# Designing a minibinder for an endonuclease

Target endonuclease: MTLTQCSLDVGIQDDYKKFWFTVPGKIVGKGRPRFTTFKVFDKVKNKYVTRVKVYTPQTTVDYEQKIAMCYRKTTSYQSDKALRVKIFAYREIPKSTTKKLRAWLLDKTFLCTVKPDIDNIIKVVLDALNDVAYYDDIQVCELVIIREFAENECLKICLEEIGERKPK

Starting binder: NEYEEEVEEHRESMENFLQQMERKLEAEGASEEDQKDFEAFKRDMQRDFEKTKEQLKKDYEAANQ

Computed backbone of the complex, before any changes:
């Protein structure tokens, strides 16, 4: 068995998967959670107490569902491994924009520093894929996000397995 | 209120970007065609901001119903 240690299990090399998928349309960042308070009677305490209910805006919910749907059109795979996520957020150049300004946006003379904020794009993507592409977003240990102007608005997302996770 | 603060953040982001572009056009000695193109771009950005404002308003009102 002289080569057993030198012959890597092809399954180990093939076990690490990489998926690209596109989410077409206008990019929606994670909206601020909405908070409402209400009073309920607490029979144990024999008094009214304040409770808080947290709402996620419907536009956020809809966009997260769209992200998950686009992933599922590509694969049903759900990773239990350490992941790298790459997000390319393409902001549409207005259709009326002409040669000079369009060229500046495409060649990055002006970098894409408009809403939605890059952190909100990250959050909406990671929340959307939680329990869809992976079991817990703690699995994501590397993240790259780039926001650019482009002819068409979309997210292009890559999920890549980069390591094993060990039980504690 | 929280809605108005969020709208203002979007407005400021748009205005800061437009200001950068305007300053570069001025620095390069923008032609009349360049200025016309900038005004059209600015109008499209403002339209997009108004759509965002409407969407935020709907989200805020739905949460308070």
């Amino acid at each position: 068995m002289t080569l057993t240690q030198c012959s890597l299990d092809v399954g180990i090399q093939d076990d690490y998967k990489k998926f690209w998928f596109t989410v077409p349309g206008k990019i929606v960042g994670k909206g601020r959670p909405r908070f409402t308070t209400f009073k309920v009677f607490d029979k144990v305490k024999n008094k009214y107490v304040t409770r808080v209910k947290v709402y996620t805006p419907q536009t956020t919910v809809d966009y997260e569902q769209k992200i998950a749907m686009c992933y599922r059109k590509t694969t049903s795979y759900q990773s239990d491994k350490a992941l790298r996520v790459k997000i390319f957020a393409y902001r549409e150049i207005p259709k009326s924009t002409t040669k000079k300004l369009r060229a500046w946006l495409l060649d990055k003379t002006f970098l894409c520093t408009v809403k939605p904020d890059i952190d909100n794009i990250i959050k909406v993507v990671l929340d959307a894929l939680n329990d869809v592409a992976y079991y817990d977003d703690i699995q994501v240990c590397e993240l790259v996000i780039i926001r650019e102007f482009a002819e068409n608005e979309c997210l292009k997302i890559c999920l890549e397995e980069i390591g094993e996770r060990k039980p504690k | 209120n929280e809605y108005e603060e969020e709208v203002e953040e979007h407005r400021e982001s748009m205005e800061n970007f437009l200001q950068q572009m305007e300053r570069k056009l001025e620095a390069e000695g923008a032609s009349e065609e360049d200025q016309k193109d900038f005004e059209a771009f600015k109008r499209d950005m403002q339209r997009d901001f108004e759509k965002t404002k409407e969407q935020l308003k709907k989200d805020y009102e739905a949460a308070n119903q």

All structures and binding outcomes here are computed, and none has been tested by experiment.

## The first helix and the target's loops

Does a mutant with E2Y, E9W, F17D and M45E gain or lose affinity against the starting binder, our initial working design?

Prediction: It loses a great deal, and the model cannot place it reliably. On the binder's first helix, E9 had formed salt bridges with the target's R32 and K115, while F17 nestled against target L105, F110, V114 and F149. Tryptophan cannot form those bridges and aspartate suits a greasy patch poorly, so either swap could be responsible.

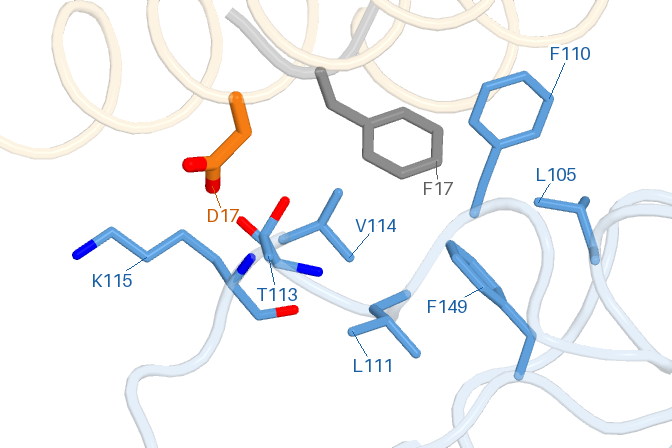
F17D near target L105, F110, V114 and F149, with the old side chain gray, the new one orange and target residues blue. Only one of the repeated predictions is pictured each time, with dashes for its possible hydrogen bonds; the text counts only contacts that most of the models share.

How does a mutant with H10Q, A40N, T52Q and Q55S fare against the working design?

Prediction: It fares worse. Binder Q10 still meets target K115, and positions 40 and 52 remain marginal. On the second helix, the shorter S55 nearly loses target T59, and binder F41 slips off target T97, which may explain the decline.

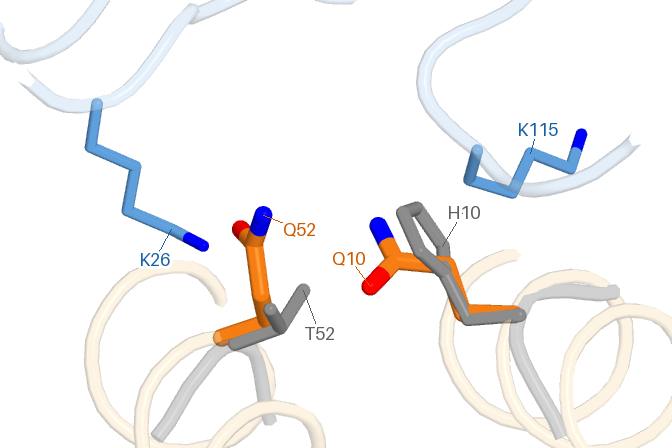
H10Q and T52Q with target K115 and K26.

## The second helix and the target's strands

D44Y with D48R: good idea or bad idea for binding?

Prediction: Good idea; affinity rises, and this becomes the working design. Binder Y44 gives up a hydrogen bond to target S96, but keeps target P94 and both rests against and hydrogen-bonds to target E92. Binder R48 trades salt bridges with the target's K26 and R91 for one with its E153. Arginine's reach may offset the nearby positive charges, though neither swap is tested alone.

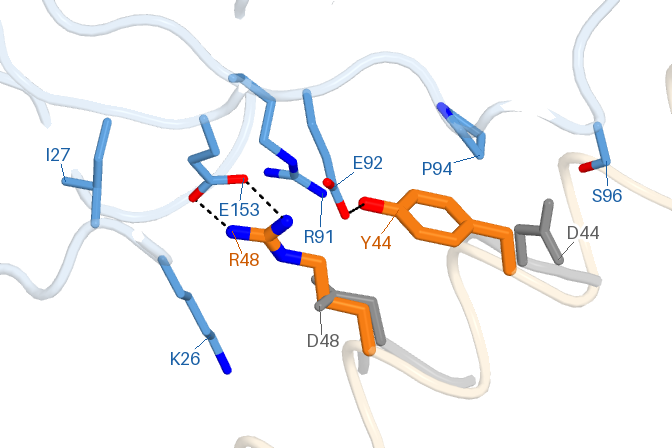
D48R and D44Y among target K26, R91, E92, P94 and E153.

Which binds more tightly, the working design or a mutant with F38S and R48H?

Prediction: The working design, by far. Binder H48 still lies against target K26 and R91 but loses the bridge to E153, and binder S38 gives up a faint touch on target L101. The missing bridge is a plausible cause, as is removing a large ring that may brace the binder's fold.

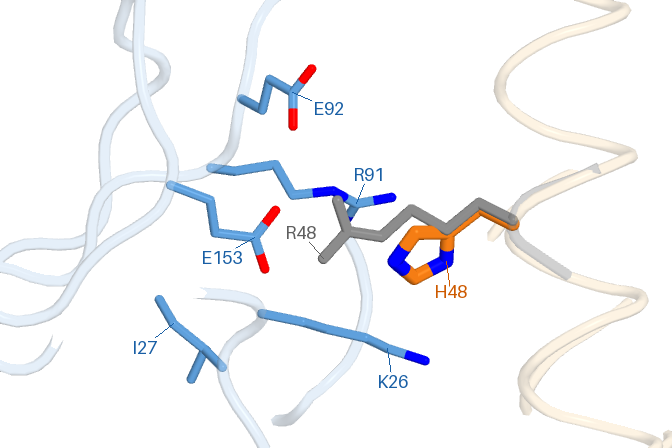
R48H beside target K26, R91 and E153.

What is the expected effect of E6R with F41V?

Prediction: Binding should diminish sharply. Binder E6, early in the first helix, had paired with target R34; arginine loses that bridge and brings positive charge close to target R32. Binder V41 keeps target P94 but no longer reaches L105. Repulsion and a poorly filled hydrophobic patch probably both contribute.

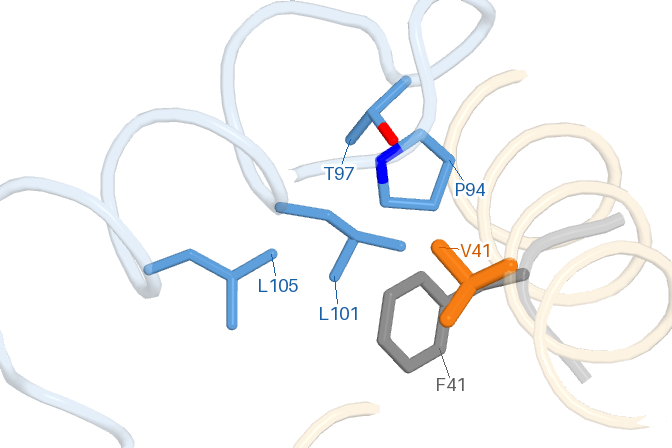
F41V with target P94 and L105.

## The two ends of the interface

Does a mutant with E28R and D59R gain or lose affinity?

Prediction: It loses heavily. At the end of the binder's first helix, R28 forfeits the salt bridge to target K100 and only grazes target W104. Late in the second helix, R59 retains aspartate's contacts with target P57 and T59. The visible damage therefore points toward position 28.

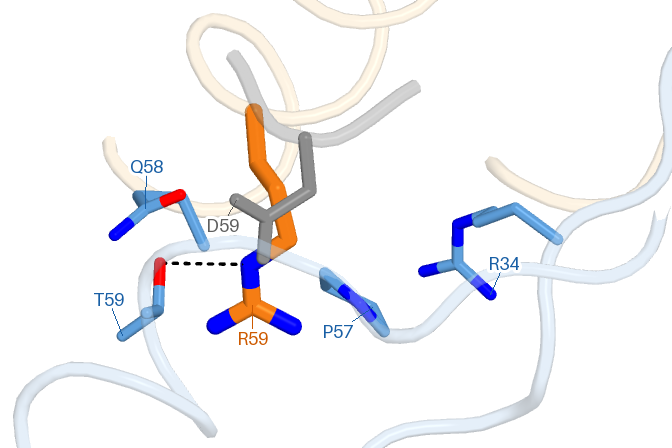
D59R near target R34, P57 and T59.

How does a mutant with L25V and A63S compare?

Prediction: It fares about equally, and the working design stays. Binder V25 keeps target W104 but loses L101, while S63, near the binder's tail, adds a hydrogen bond to target Y55. Gains and losses may cancel. The bridge from binder E28 to target K100 also disappears, suggesting that its loss alone need not be costly.

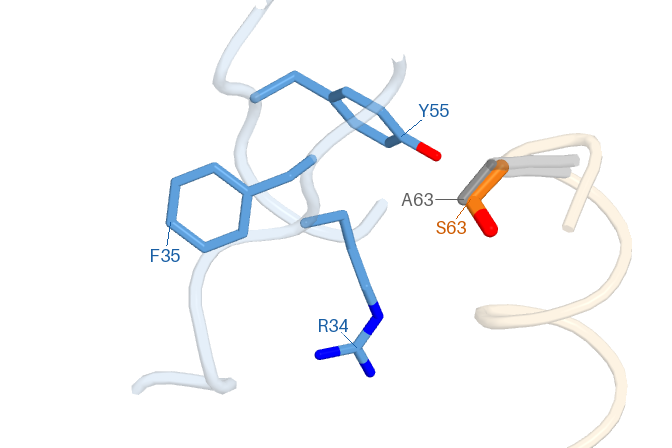
A63S beside target R34 and Y55.

Are E2Y, K24M, Y44V and A63L together a good idea?

Prediction: Bad idea; binding drops steeply. Binder Y2 remains peripheral, but M24 loses target W104, V44 loses target E92, and L63 loses target R34 and its backbone hydrogen bond to Y55. Valine lacks tyrosine's reach and hydroxyl, and leucine may be too bulky for its site, but the blame cannot be divided.

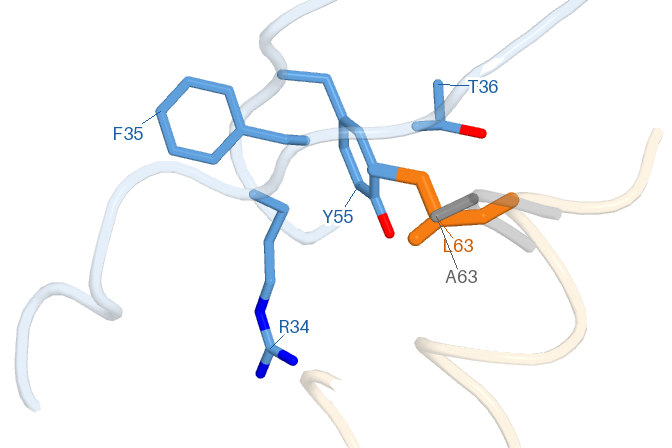
A63L with target R34 and Y55.

## The hydrophobic center

Which binds more tightly, a mutant with E2V, F17L, L25Y and D34S or the working design?

Prediction: The working design does. Binder V2 gains contact with target R32, but L17 loses target F110 and Y25 loses target L101. Early in the second helix, S34 cannot keep aspartate's salt bridge to target K100. Thinner hydrophobic coverage and the lost charge pair likely outweigh the gain.

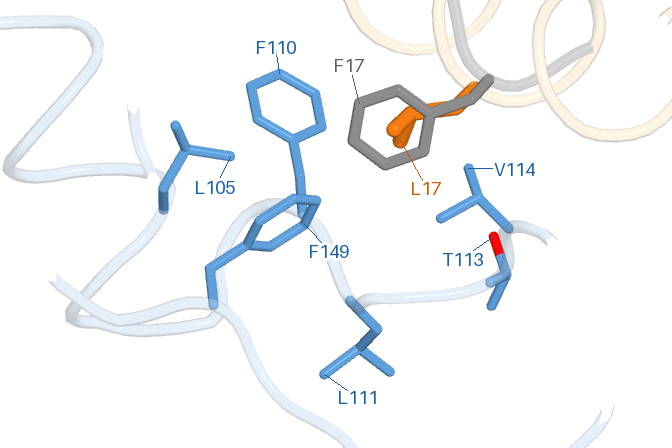
F17L facing target F110, V114 and F149.

What should we expect from E4N, Q20N, A40Q and F41Y?

Prediction: Binding is enhanced, and all these swaps enter the working design. Binder Y41 keeps target P94 and L105 while adding T97 and L101, and binder Q40 now reaches target S96. Binder N4 and N20 make little or no contact. Broader coverage by the second helix is the likeliest explanation.

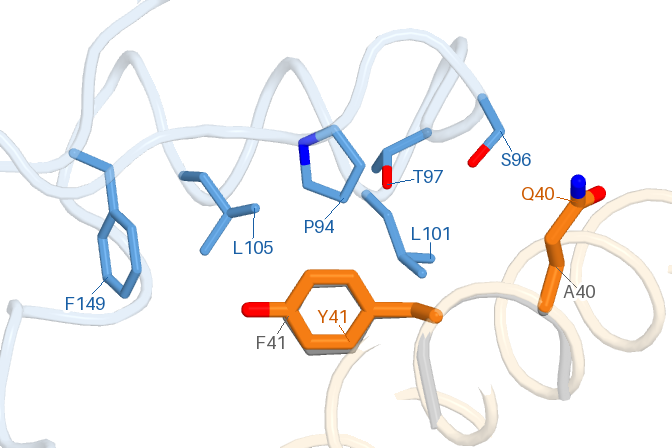
F41Y and A40Q against target P94, S96, T97, L101 and L105.

Does a mutant with E2D and K24E gain or lose affinity?

Prediction: It loses affinity. Binder position 2 still only brushes target R32. Binder E24 keeps target W104 and F110 but loses T109, and farther along the helix, E9 and S13 lose polar bonds to target K115. Lysine's long chain with its charged tip may fit this aromatic edge best, since the earlier methionine also shed a contact.

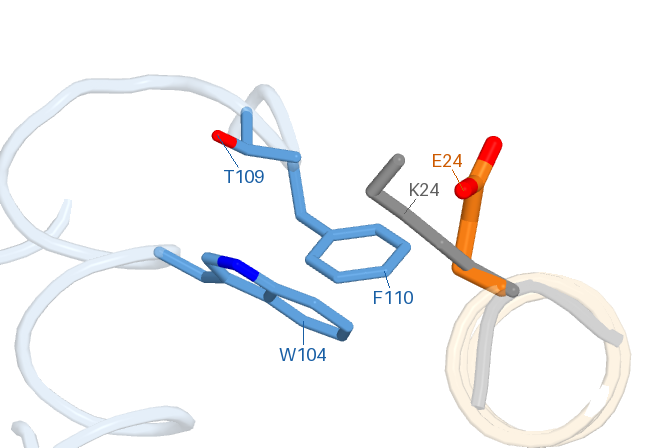
K24E beside target W104, T109 and F110.

## Polar edges and their hydrophobic neighbors

How does a mutant with H10R, D37G, Q40E and D59E fare?

Prediction: About equally, so the swaps are set aside. Binder R10 still lies against target K115, and the longer E59 adds a salt bridge to target R34. Meanwhile, binder G37 loses the hydrogen bond to target T98 and E40 drifts from target S96. These changes may balance out.

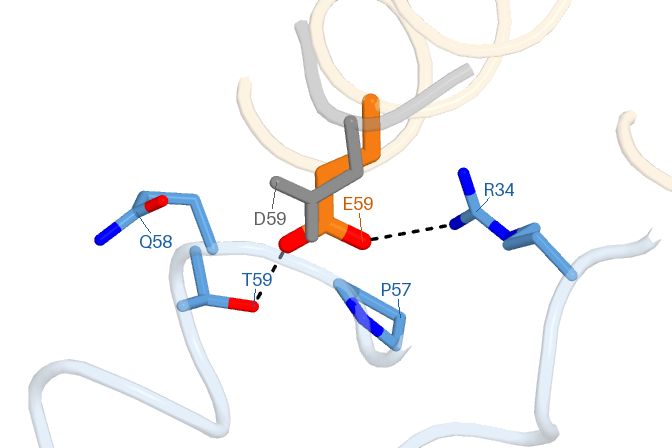
D59E with target R34, P57 and T59.

Would combining E2D, M21Q, E28V and F38L be a good idea?

Prediction: Bad idea; binding falls a long way. Binder Q21 and L38 both lose target L101, V28 cannot pair with target K100, and D2 makes no lasting contact. Glutamine is more polar than methionine and leucine smaller than phenylalanine, so uncovering the target's hydrophobic helix probably matters.

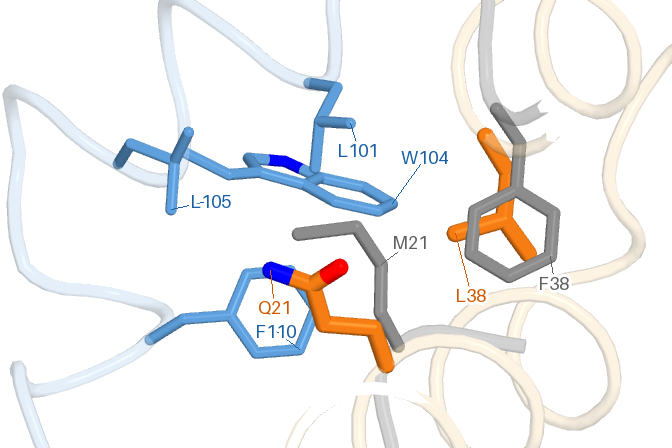
M21Q and F38L near target L101 and F110.

Between the working design and a mutant with N20Q and R48E, which binds more tightly?

Prediction: The working design. Binder Q20 improves contact with target F110, and E48 pairs with target K26. However, arginine had been bridging to both target E92 and E153, whereas glutamate loses those bridges and sits near the like-charged E92. The acidic neighbors appear to matter more here than the basic ones.

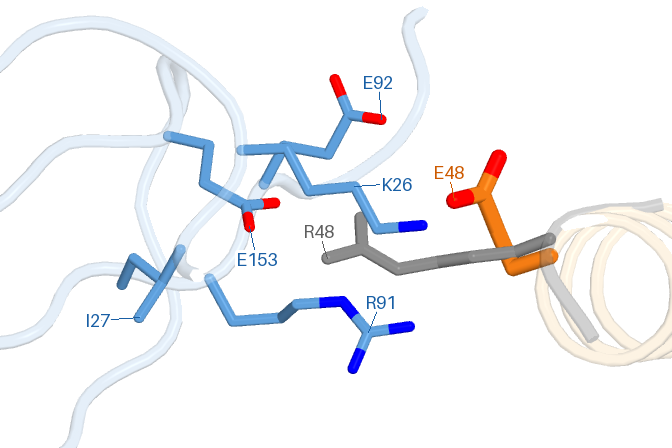
R48E among target K26, R91, E92 and E153.

What effect is expected from Y3F with D37G?

Prediction: Binding is enhanced, making this the working design. Binder position 3 stays clear of the target. Binder G37 again loses the hydrogen bond to target T98, while binder Q40 gains one to target S96. The contacts do not clearly explain the improvement, and D37G appeared earlier in a mutant with no net gain.

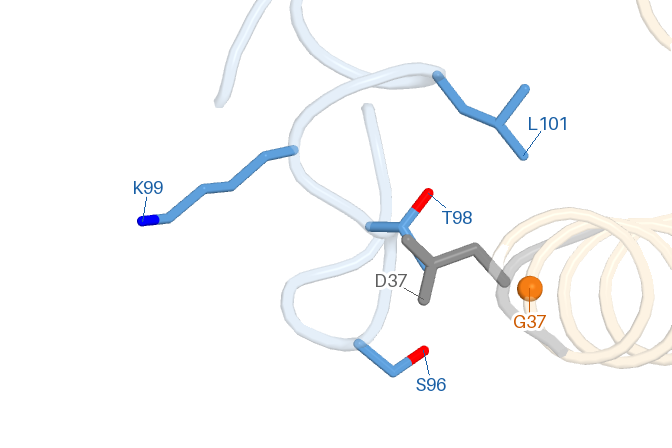
D37G near target S96, T98 and L101.

Does a mutant with F17M and R48M gain or lose affinity?

Prediction: It loses a great deal. Like leucine before it, binder M17 keeps target V114 and F149 but misses F110. Uncharged M48 loses the bridges to target E92 and E153 and only skims K26. Flexible hydrophobic chains seem to replace neither the ring nor the charge.

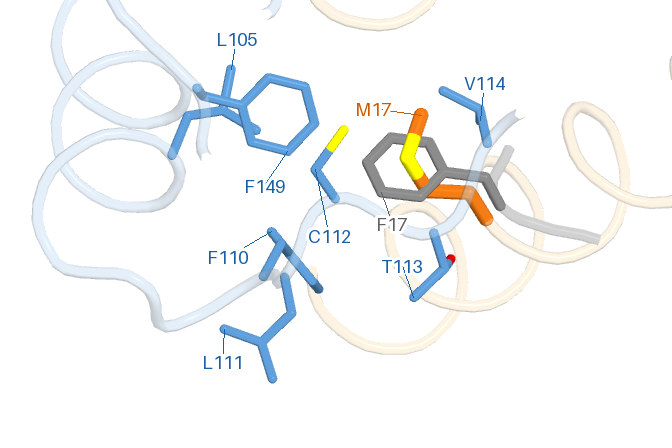
F17M facing target F110, V114 and F149.

## What this target wants

The best design carries Y3F, E4N, Q20N, D37G, A40Q, F41Y, D44Y and D48R. It is predicted to bind far better than the starting binder, with a confidently modeled interface.

Final binder: NEFNEEVEEHRESMENFLQNMERKLEAEGASEEDQKGFEQYKRYMQRRFEKTKEQLKKDYEAANQ

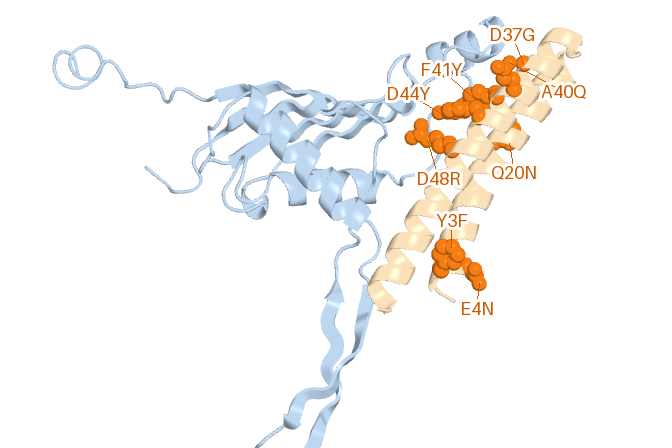
The whole final complex, with the target pale blue, the binder pale orange and side chains that differ from the start as orange spheres.

Because the swaps came in groups, preferences at individual positions are inferences. The predictions favor a large hydrophobic center: binder F17 against target F110, V114 and F149, binder M21 against target L101 and F110, and binder Y41 across target P94, L101 and L105. Binder K24 and L25 extend that coverage to target W104.

Around the center, they favor long side chains with polar tips: binder Q40 for target S96, Y44 for target E92, and R48 for target E92 and E153. Acids suit the target's basic edges, with binder E6 and E9 facing target R34, R32 and K115, and binder E28 and D34 facing target K100. Binder position 59 appears to accept either acid, and position 63 a small side chain.

The predictions argue against shrinking the aromatic side chains at binder positions 17, 38, 41 and 44, putting polar residues at 17 or 21, reversing the acidic charges, or replacing R48.